Target, a DUF4429 domain-containing protein from Bacillus: MKSVKLVTGKLTVDNEKVTIKPNMINRLLGKRTIDIYFEDITKVDVRKPSLFTRGVISFKFTPRTGYKKGKIGLASQDNSLIFKKKHRKFIAEVVSTIGK

Starting design, a minibinder of 67 residues: MSESQKFYVKAFQAIDSMTKEEMDYVTKQYFKFKKKLKKQGASKEELEQNEQLYKEVVEEYEDKLKQ

In silico complex, binder last:
């Protein structure tokens, strides 16, 4: 299990799932902590950080039965996190671990 | 959302264009909200939330300065 605080939340990876825990700002915007099991992930998209832009990791997945939207009724699910250059090695490890 | 919660959300969303003067204003507002919460008898949890929201803005501003 490895856990790293990124820009918009914390990403935790164990041997079977990722957990995305939004920071408090994003929780106010209706984002919720979610678990995404590797077997449900269909694609992991990564935009690499540059001098002018921060990186983004996004997990496309098939939601399990009973998956709930955020408290304020927003339709969006926070399956993405913003990260910086200093997080690149961790992001690469996450992508390698998932193999998508 | 409360007035203070909206304030911090807007500040965080504007971090990339934030000036030192604007960040100083955010800090001034933090102490103002904190004093108001204490005067109103706010819970420990409410005070901690106000501080955590402020810290999230400060951390990103400081990281921006180091880049």
């Amino acid at each position: 299990m490895k856990s790293v605080k990124l820009v918009t939340g914390k990403l935790t990876v164990d041997n079977e799932k990722v957990t995305i825990k939004p920071n408090m700002i994003n929780r106010l915007l209706g984002k919720r902590t979610i678990d995404i099991y590797f077997e449900d992930i269909t694609k992991v998209d990564v935009r690499k950080p540059s001098l002018f832009t921060r990186g983004v990791i996004s997990f496309k997945f098939t939601p399990r039965t009973g998956y709930k939207k955020g408290k304020i009724g927003l339709a969006s699910q926070d399956n993405s996190l913003i990260f910086k250059k200093k997080h690149r090695k961790f992001i690469a490890e996450v992508v390698s671990t998932i193999g998508k | 959302m409360s007035e203070s919660q909206k304030f911090y959300v807007k500040a965080f969303q504007a971090i990339d264009s934030m000036t030192k003067e604007e960040m100083d204003y955010v800090t001034k507002q933090y102490f103002k909200f904190k004093k108001k919460l204490k005067k109103q008898g706010a819970s420990k949890e409410e005070l901690e939330q106000n501080e955590q929201l402020y810290k999230e803005v400060v951390e990103e501003y400081e990281d921006k300065l180091k880049q």

The site on the target centred on a hydrophobic helical surface made of M24, I25, L28 and L29, preceded by the loop residue N23. It also included three basic target residues: K5 and R54 in strands, and K84 in a loop. Nothing was tested at the bench, and all structures and effects on binding were computed predictions.

The starting binder covered the hydrophobic surface with M1, with Q5, V9 and F12 of helix 1, and with Q49, Q52, L53 and E56 of helix 3. Its E56 also hydrogen-bonded to the target backbone at M24 and I25. Binder D16 formed a salt bridge with target R54, binder E59 with target K5, and binder E60 and D63 with target K84. This design was the initial lead, and all replacements were made in the binder.

Candidate 1 changed F to V at position 12 and D to Y at position 16, and its binding was predicted to be poorer. In the current lead, F12 lay against target I25, and the loop residue D16 paired with target R54. The candidate could not be placed reliably on the target. Valine has less reach than phenylalanine and tyrosine lacks the negative charge, so either replacement could have been responsible.

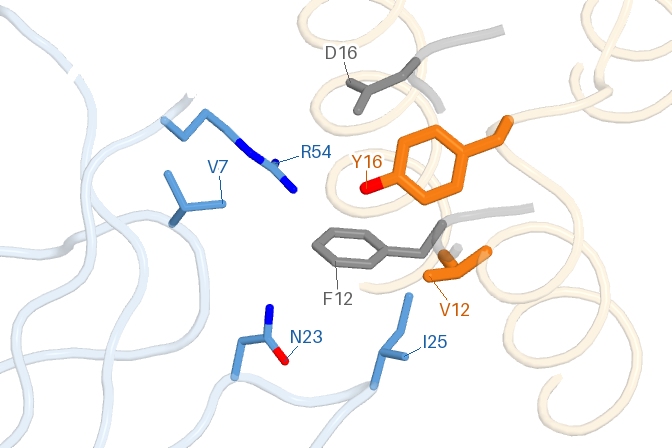
F to V at position 12 and D to Y at position 16, with old side chains in gray, new ones in orange, and target V7, N23, I25 and R54 in blue. Dashes in these pictures mark polar contacts in a single prediction; the discussion ignores those that don't recur across predictions.

Candidate 2, with D to Q at position 63, was compared with the current lead, and its modelled binding was judged worse. The aspartate, in helix 3, had formed a salt bridge with target K84, and no dependable complex emerged without it. Glutamine is polar but neutral, which suggested that the charge mattered here.

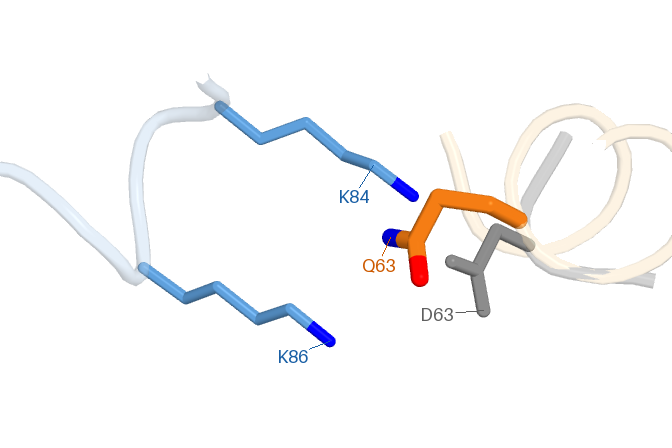
D to Q at position 63, laid onto the earlier design's pose, with target K84 and K86.

Bearing K to I at position 38, candidate 3 was predicted to bind with about the same strength as the current lead. Neither lysine nor isoleucine at this helix 2 position made lasting contact with the target, consistent with the lack of effect. The replacement was not kept.

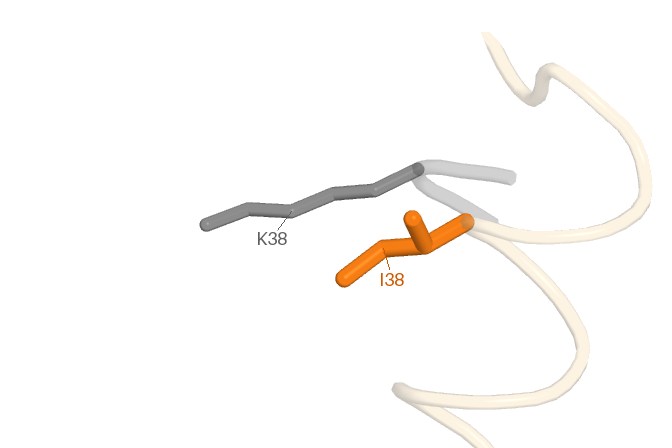
K to I at position 38, with no target residue near enough to be drawn.

With L to K at position 53, candidate 4 was expected to bind far more poorly. The leucine had sat among target M24, I25 and L28, and the lysine variant had no well-defined binding mode. Burying a charged amine among these nonpolar side chains would strip it of water without offering a partner, a likely reason for the loss.

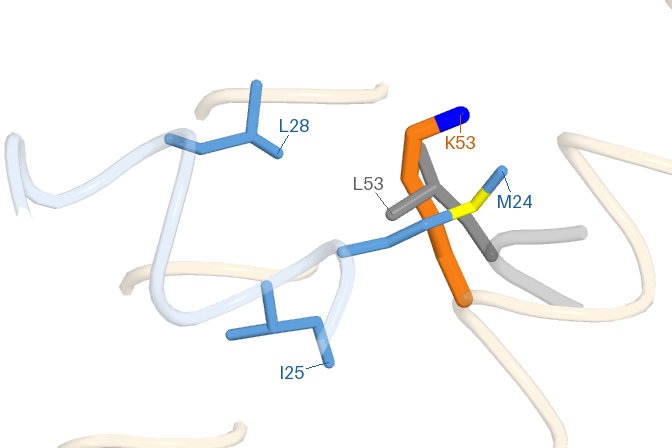
L to K at position 53, with target M24, I25 and L28.

Candidate 5 combined S to A at position 4 with M to F at position 23, and its computed binding was judged better than that of the current lead. Neither position, in helices 1 and 2 respectively, engaged the target steadily before or after, so the contacts did not explain the gain. Alanine favors helices and phenylalanine might have improved packing within the binder, but the two were not tested apart. Both were carried forward in the new lead.

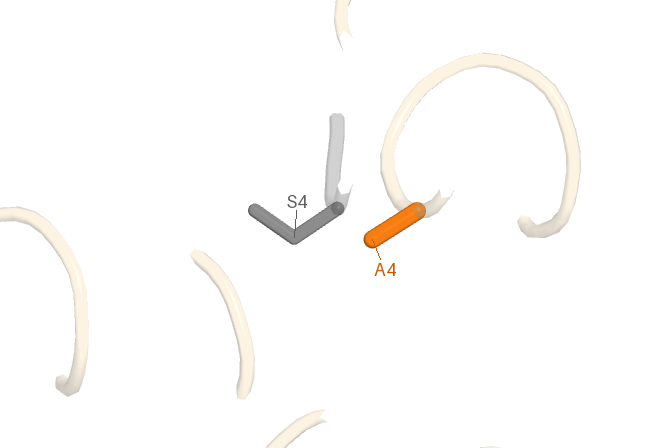
S to A at position 4, with no target residue within drawing range.

Carrying E to Y at position 56, candidate 6 was predicted to bind much less strongly. In the current lead, E56 nestled against target N23, M24 and I25, hydrogen-bonding to N23 and to the backbone of the other two. No reliable complex was obtained with tyrosine. Backbone NH groups at the start of a helix lack their usual partners, and the glutamate probably capped them in a way that a bulky, neutral ring could not.

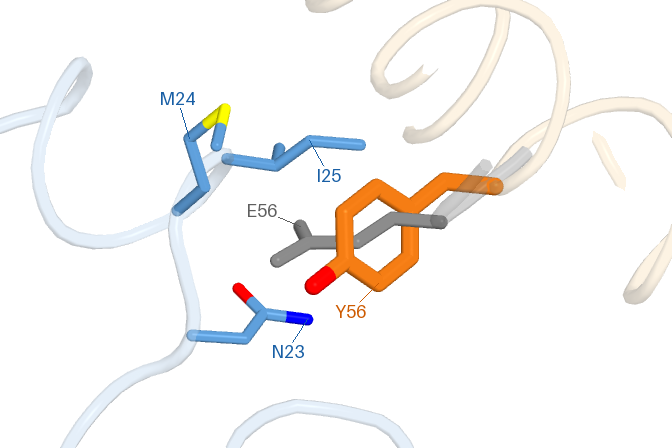
E to Y at position 56, with target N23, M24 and I25.

When M to V at position 1 and E to Q at position 56 were made in candidate 7, predicted binding was far poorer. Binder M1 had touched target L28, while E56 had held the start of the target helix. The candidate's placement was uncertain. Glutamine keeps the size of glutamate but loses the charge and trades an acceptor for a donor, which may have spoiled the cap, although the shorter residue at position 1 could also have contributed.

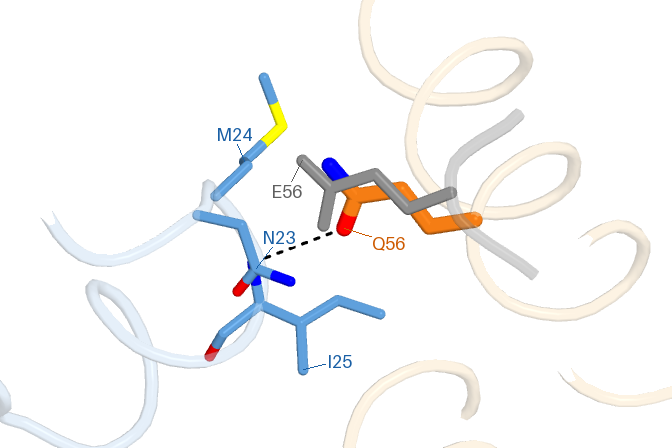
E to Q at position 56, beside target N23, M24 and I25.

Candidate 8, with V to L at position 9 and Q to F at position 52, was set against the current lead, and its modelled binding was judged far worse. Binder V9 had fitted against target I25, L28 and L29, and binder Q52 against target M24. Both new side chains were hydrophobic but larger, so crowding was plausible. Without a trustworthy bound structure, it could not be traced to either one.

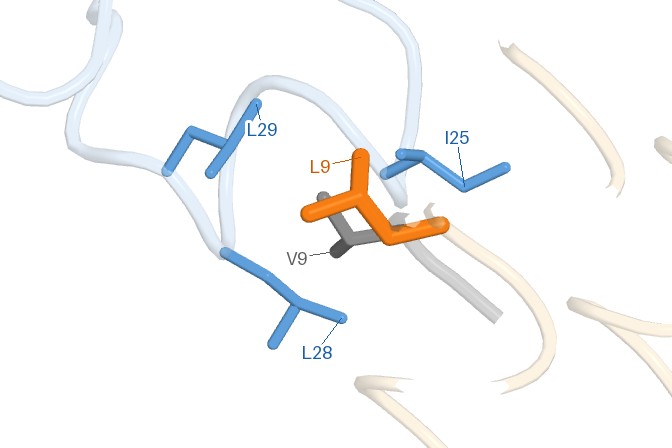
V to L at position 9, with target I25, L28 and L29.

Bearing Q to Y at position 5 and E to Q at position 59, candidate 9 was predicted to bind far less strongly. Binder Q5 had rested on target L28, and binder E59 had paired with target K5. The candidate found no settled position on the target. The added ring, the lost charge or both might have accounted for this.

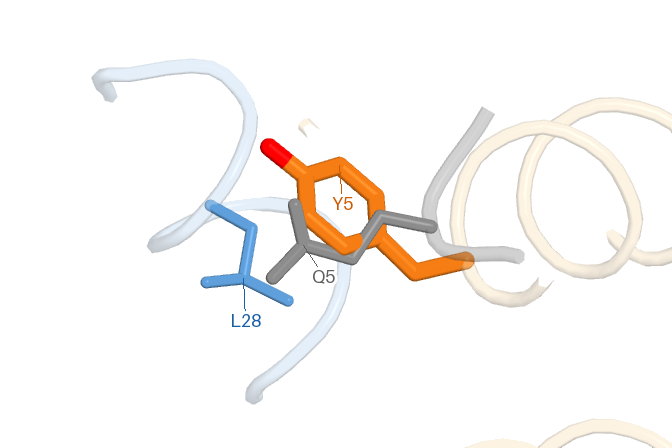
Q to Y at position 5, with target L28.

Candidate 10 changed V to L at position 9 and E to I at position 56, and binding was expected to be much poorer. The changes affected both the valine's fit against target I25, L28 and L29 and the glutamate's hydrogen bonds, which an isoleucine side chain cannot make. New contacts could not be assigned with confidence, and the share of each replacement remained unknown.

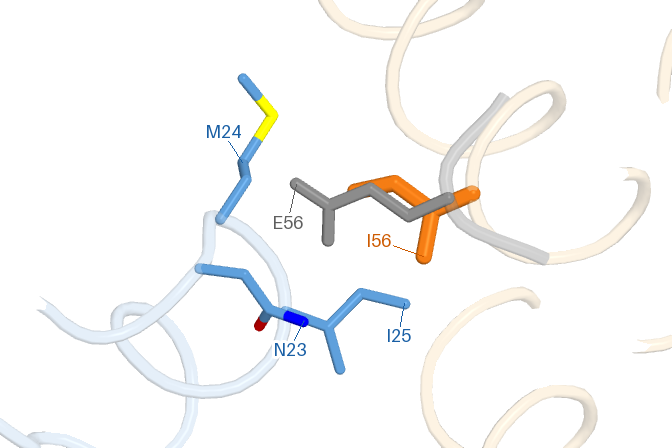
E to I at position 56, with target N23, M24 and I25.

Candidate 11 carried only F to L at position 12, and its computed binding was judged far worse than that of the current lead. The phenylalanine had lain against target I25, and leucine gave no convincing complex. Hydrophobicity alone thus appeared insufficient, and the reach or flat face of the ring was probably needed, in keeping with the valine result in candidate 1.

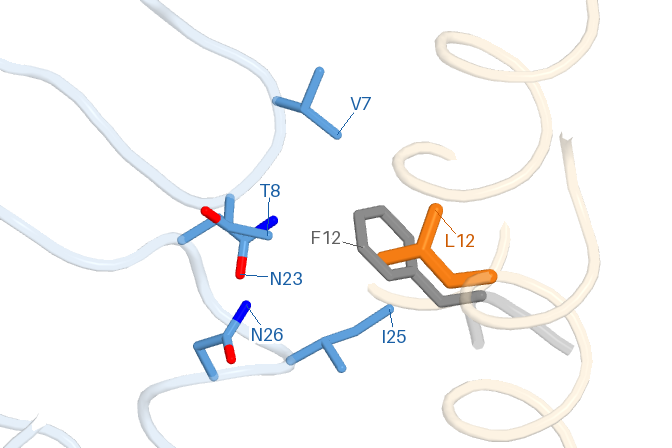
F to L at position 12, with target V7, T8, N23, I25 and N26.

With E to P at position 56 and E to Q at position 60, candidate 12 was predicted to bind much more weakly. Binder E56 had supplied the helix cap, while E60 had touched target V7 and formed a salt bridge with target K84. The bound arrangement was left unresolved. Both charges were gone, and proline may also have distorted helix 3.

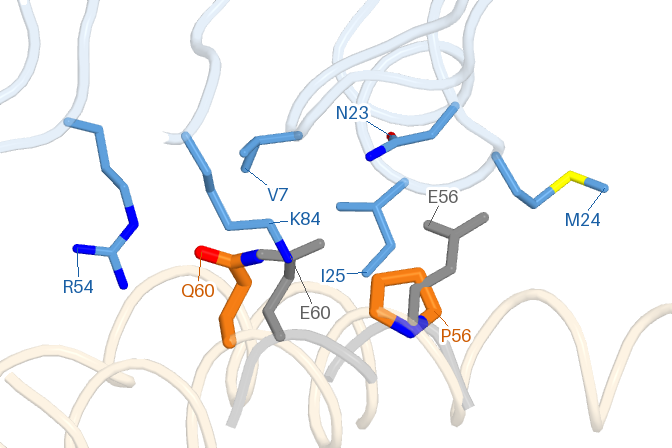
E to P at position 56 and E to Q at position 60, with target V7, N23, M24, I25, R54 and K84.

When Q to Y at position 13 was made in candidate 13, binding was predicted to be better. The glutamine, in helix 1, had only grazed target L29, whereas the tyrosine formed a hydrogen bond with target N26. Its longer, more rigid side chain apparently brought a hydroxyl within reach of a polar residue on this largely hydrophobic helix. The gain belonged to this single replacement, and the candidate became the current lead.

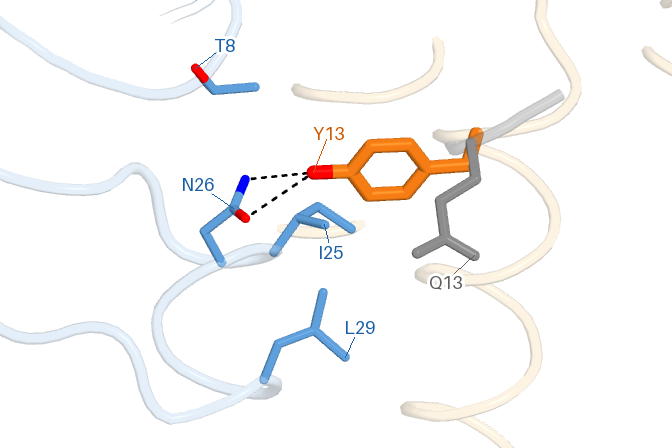
Q to Y at position 13, with target T8, I25, N26 and L29.

Candidate 14, with K to I at position 38 and K to N at position 66, was compared with the current lead, and its modelled binding was judged roughly equivalent. These positions, in helices 2 and 3, had no persistent target contact with either the old or the new side chains. Neither replacement was retained.

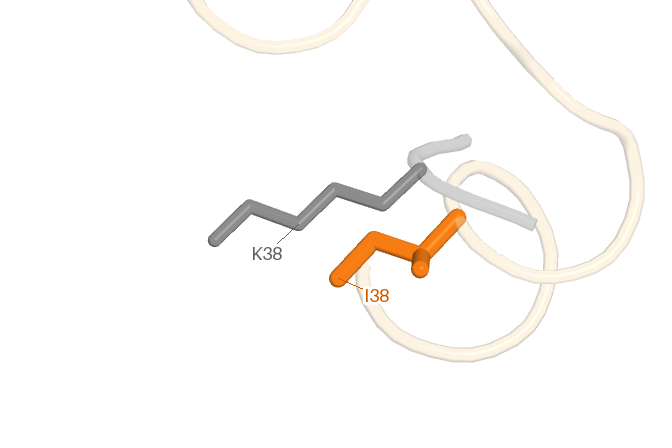
K to I at position 38, with no target residue close enough to appear.

Bearing Y to K at position 13 and E to Q at position 56, candidate 15 was predicted to bind far less strongly. It gave up the tyrosine bonded to target N26 and the carboxylate bonded to target N23, M24 and I25, and could not be positioned reliably. The result echoed candidate 7, but glutamine at position 56 was again accompanied by another change.

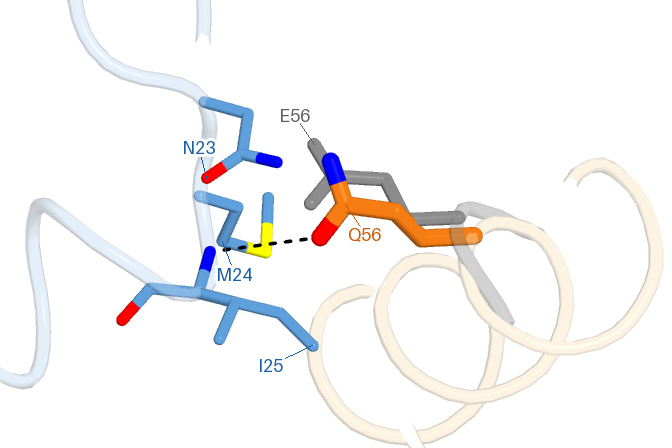
E to Q at position 56, with target N23, M24 and I25.

Candidate 16 changed F to M at position 12 and E to D at position 56, and its expected binding was far poorer. Both original residues had contacted target I25, and no credible complex remained. Methionine lacks the aromatic ring, while aspartate keeps the charge but is one methylene shorter and may not have reached the target backbone. Either shortcoming could have sufficed.

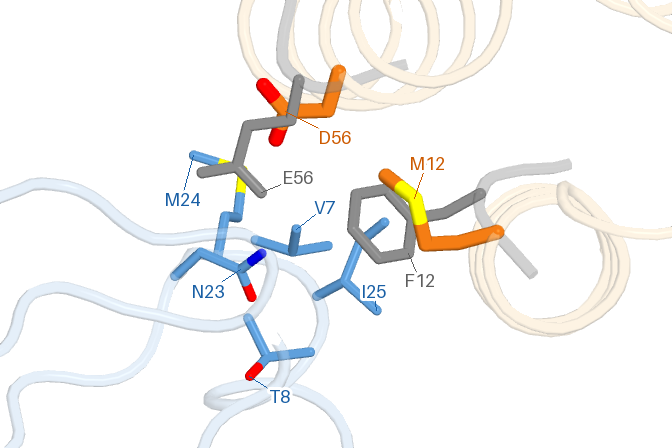
E to D at position 56 and F to M at position 12, with target V7, T8, N23, M24 and I25.

Candidate 17 paired I to V at position 15 with F to Y at position 31, and its computed binding was judged better than that of the current lead. Neither position, in helices 1 and 2 respectively, held a steady contact with the target before or after. Elsewhere, binder F12 gained contact with target T8, and binder E60 gained a salt bridge with target R54. A small adjustment of the binder's helices might have produced these gains, though neither replacement could be credited alone. Both were carried forward in the new lead.

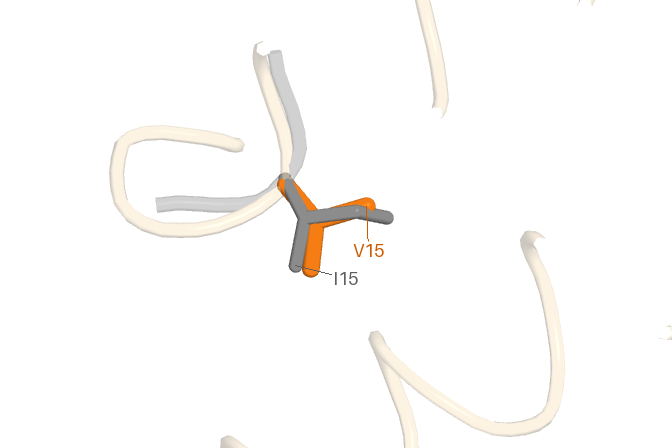
I to V at position 15, with no target residue near enough to be shown.

Carrying D to S at both positions 16 and 63, candidate 18 was predicted to bind less strongly. Binder D16 had formed a salt bridge with target R54, which S16 scarcely reached. Binder D63 had lain against target K84 and paired with both K84 and K86, whereas S63 made only a hydrogen bond to K84. Binder V9 also lost contact with target L28, and binder F12 with target T8. Small, neutral side chains seemed to be weak substitutes for these acids.

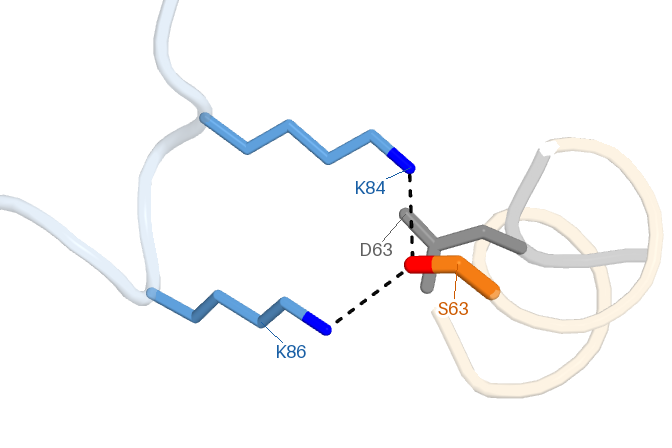
D to S at position 63, with target K84 and K86.

With E to P at position 56 and E to A at position 60, candidate 19 was expected to bind far more poorly. The proline still touched target I25 but made none of the glutamate's hydrogen bonds. The alanine merely brushed target R54, where E60 had formed salt bridges with R54 and K84. Binder V9 also parted from target I25, and binder Q49 from target M24, suggesting that the disturbance extended to the hydrophobic surface.

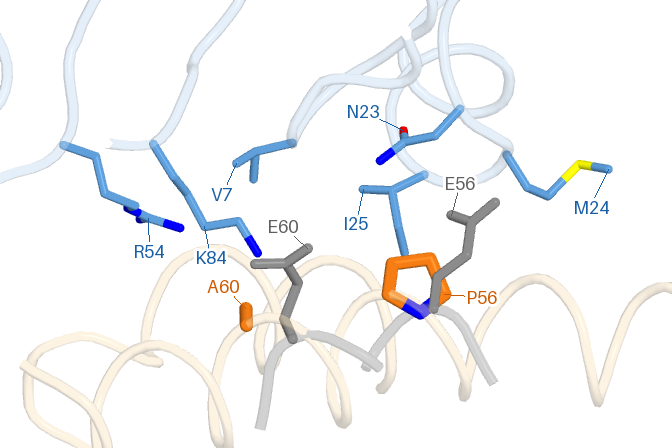
E to P at position 56 and E to A at position 60, with target V7, N23, M24, I25, R54 and K84.

The best design overall was candidate 17: MSEAQKFYVKAFYAVDSMTKEEFDYVTKQYYKFKKKLKKQGASKEELEQNEQLYKEVVEEYEDKLKQ

It carried S to A at position 4, Q to Y at position 13, I to V at position 15, M to F at position 23 and F to Y at position 31. Its predicted binding was far better than that of the starting design, and its interface was modelled with confidence. Of the new residues, only Y13 contacted the target steadily, lying against T8 and hydrogen-bonding to N26.

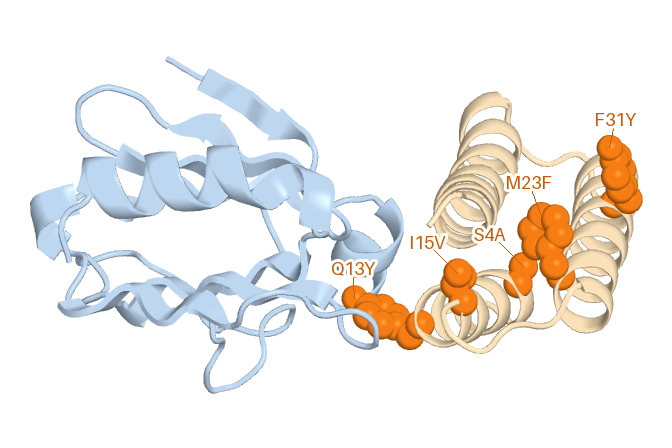
The whole final complex, with the target in pale blue, the binder in pale orange and the side chains that differ from the start as orange spheres.

Taken together, the predictions favored a binder that met the target's hydrophobic helix with closely fitting nonpolar side chains: L53 against target M24, I25 and L28, a compact V9 against target I25, L28 and L29, and an aromatic F12 against target V7, T8 and I25. Binder M1, Q5, Q49 and Q52 completed this surface. They also favored glutamate at position 56 to cap the target helix, tyrosine at position 13 to reach target N26, and acids at positions 16, 59, 60 and 63 facing the target's basic K5, R54, K84 and K86. Among those four acids, only D63 was tested alone.

The clearest changes to avoid were lysine at position 53, loss of the ring at position 12 and replacement of E56. Every candidate altered at position 56 was predicted to bind far worse, although only tyrosine was tried there in isolation. Neutralizing the other interface acids was also disfavored, as was enlarging positions 5, 9 and 52, where the evidence came only from paired replacements. Away from the interface, positions 38 and 66 tolerated the changes tried, and the pairs at positions 4 and 23 and at positions 15 and 31 improved predicted binding, possibly by supporting the helices that faced the target.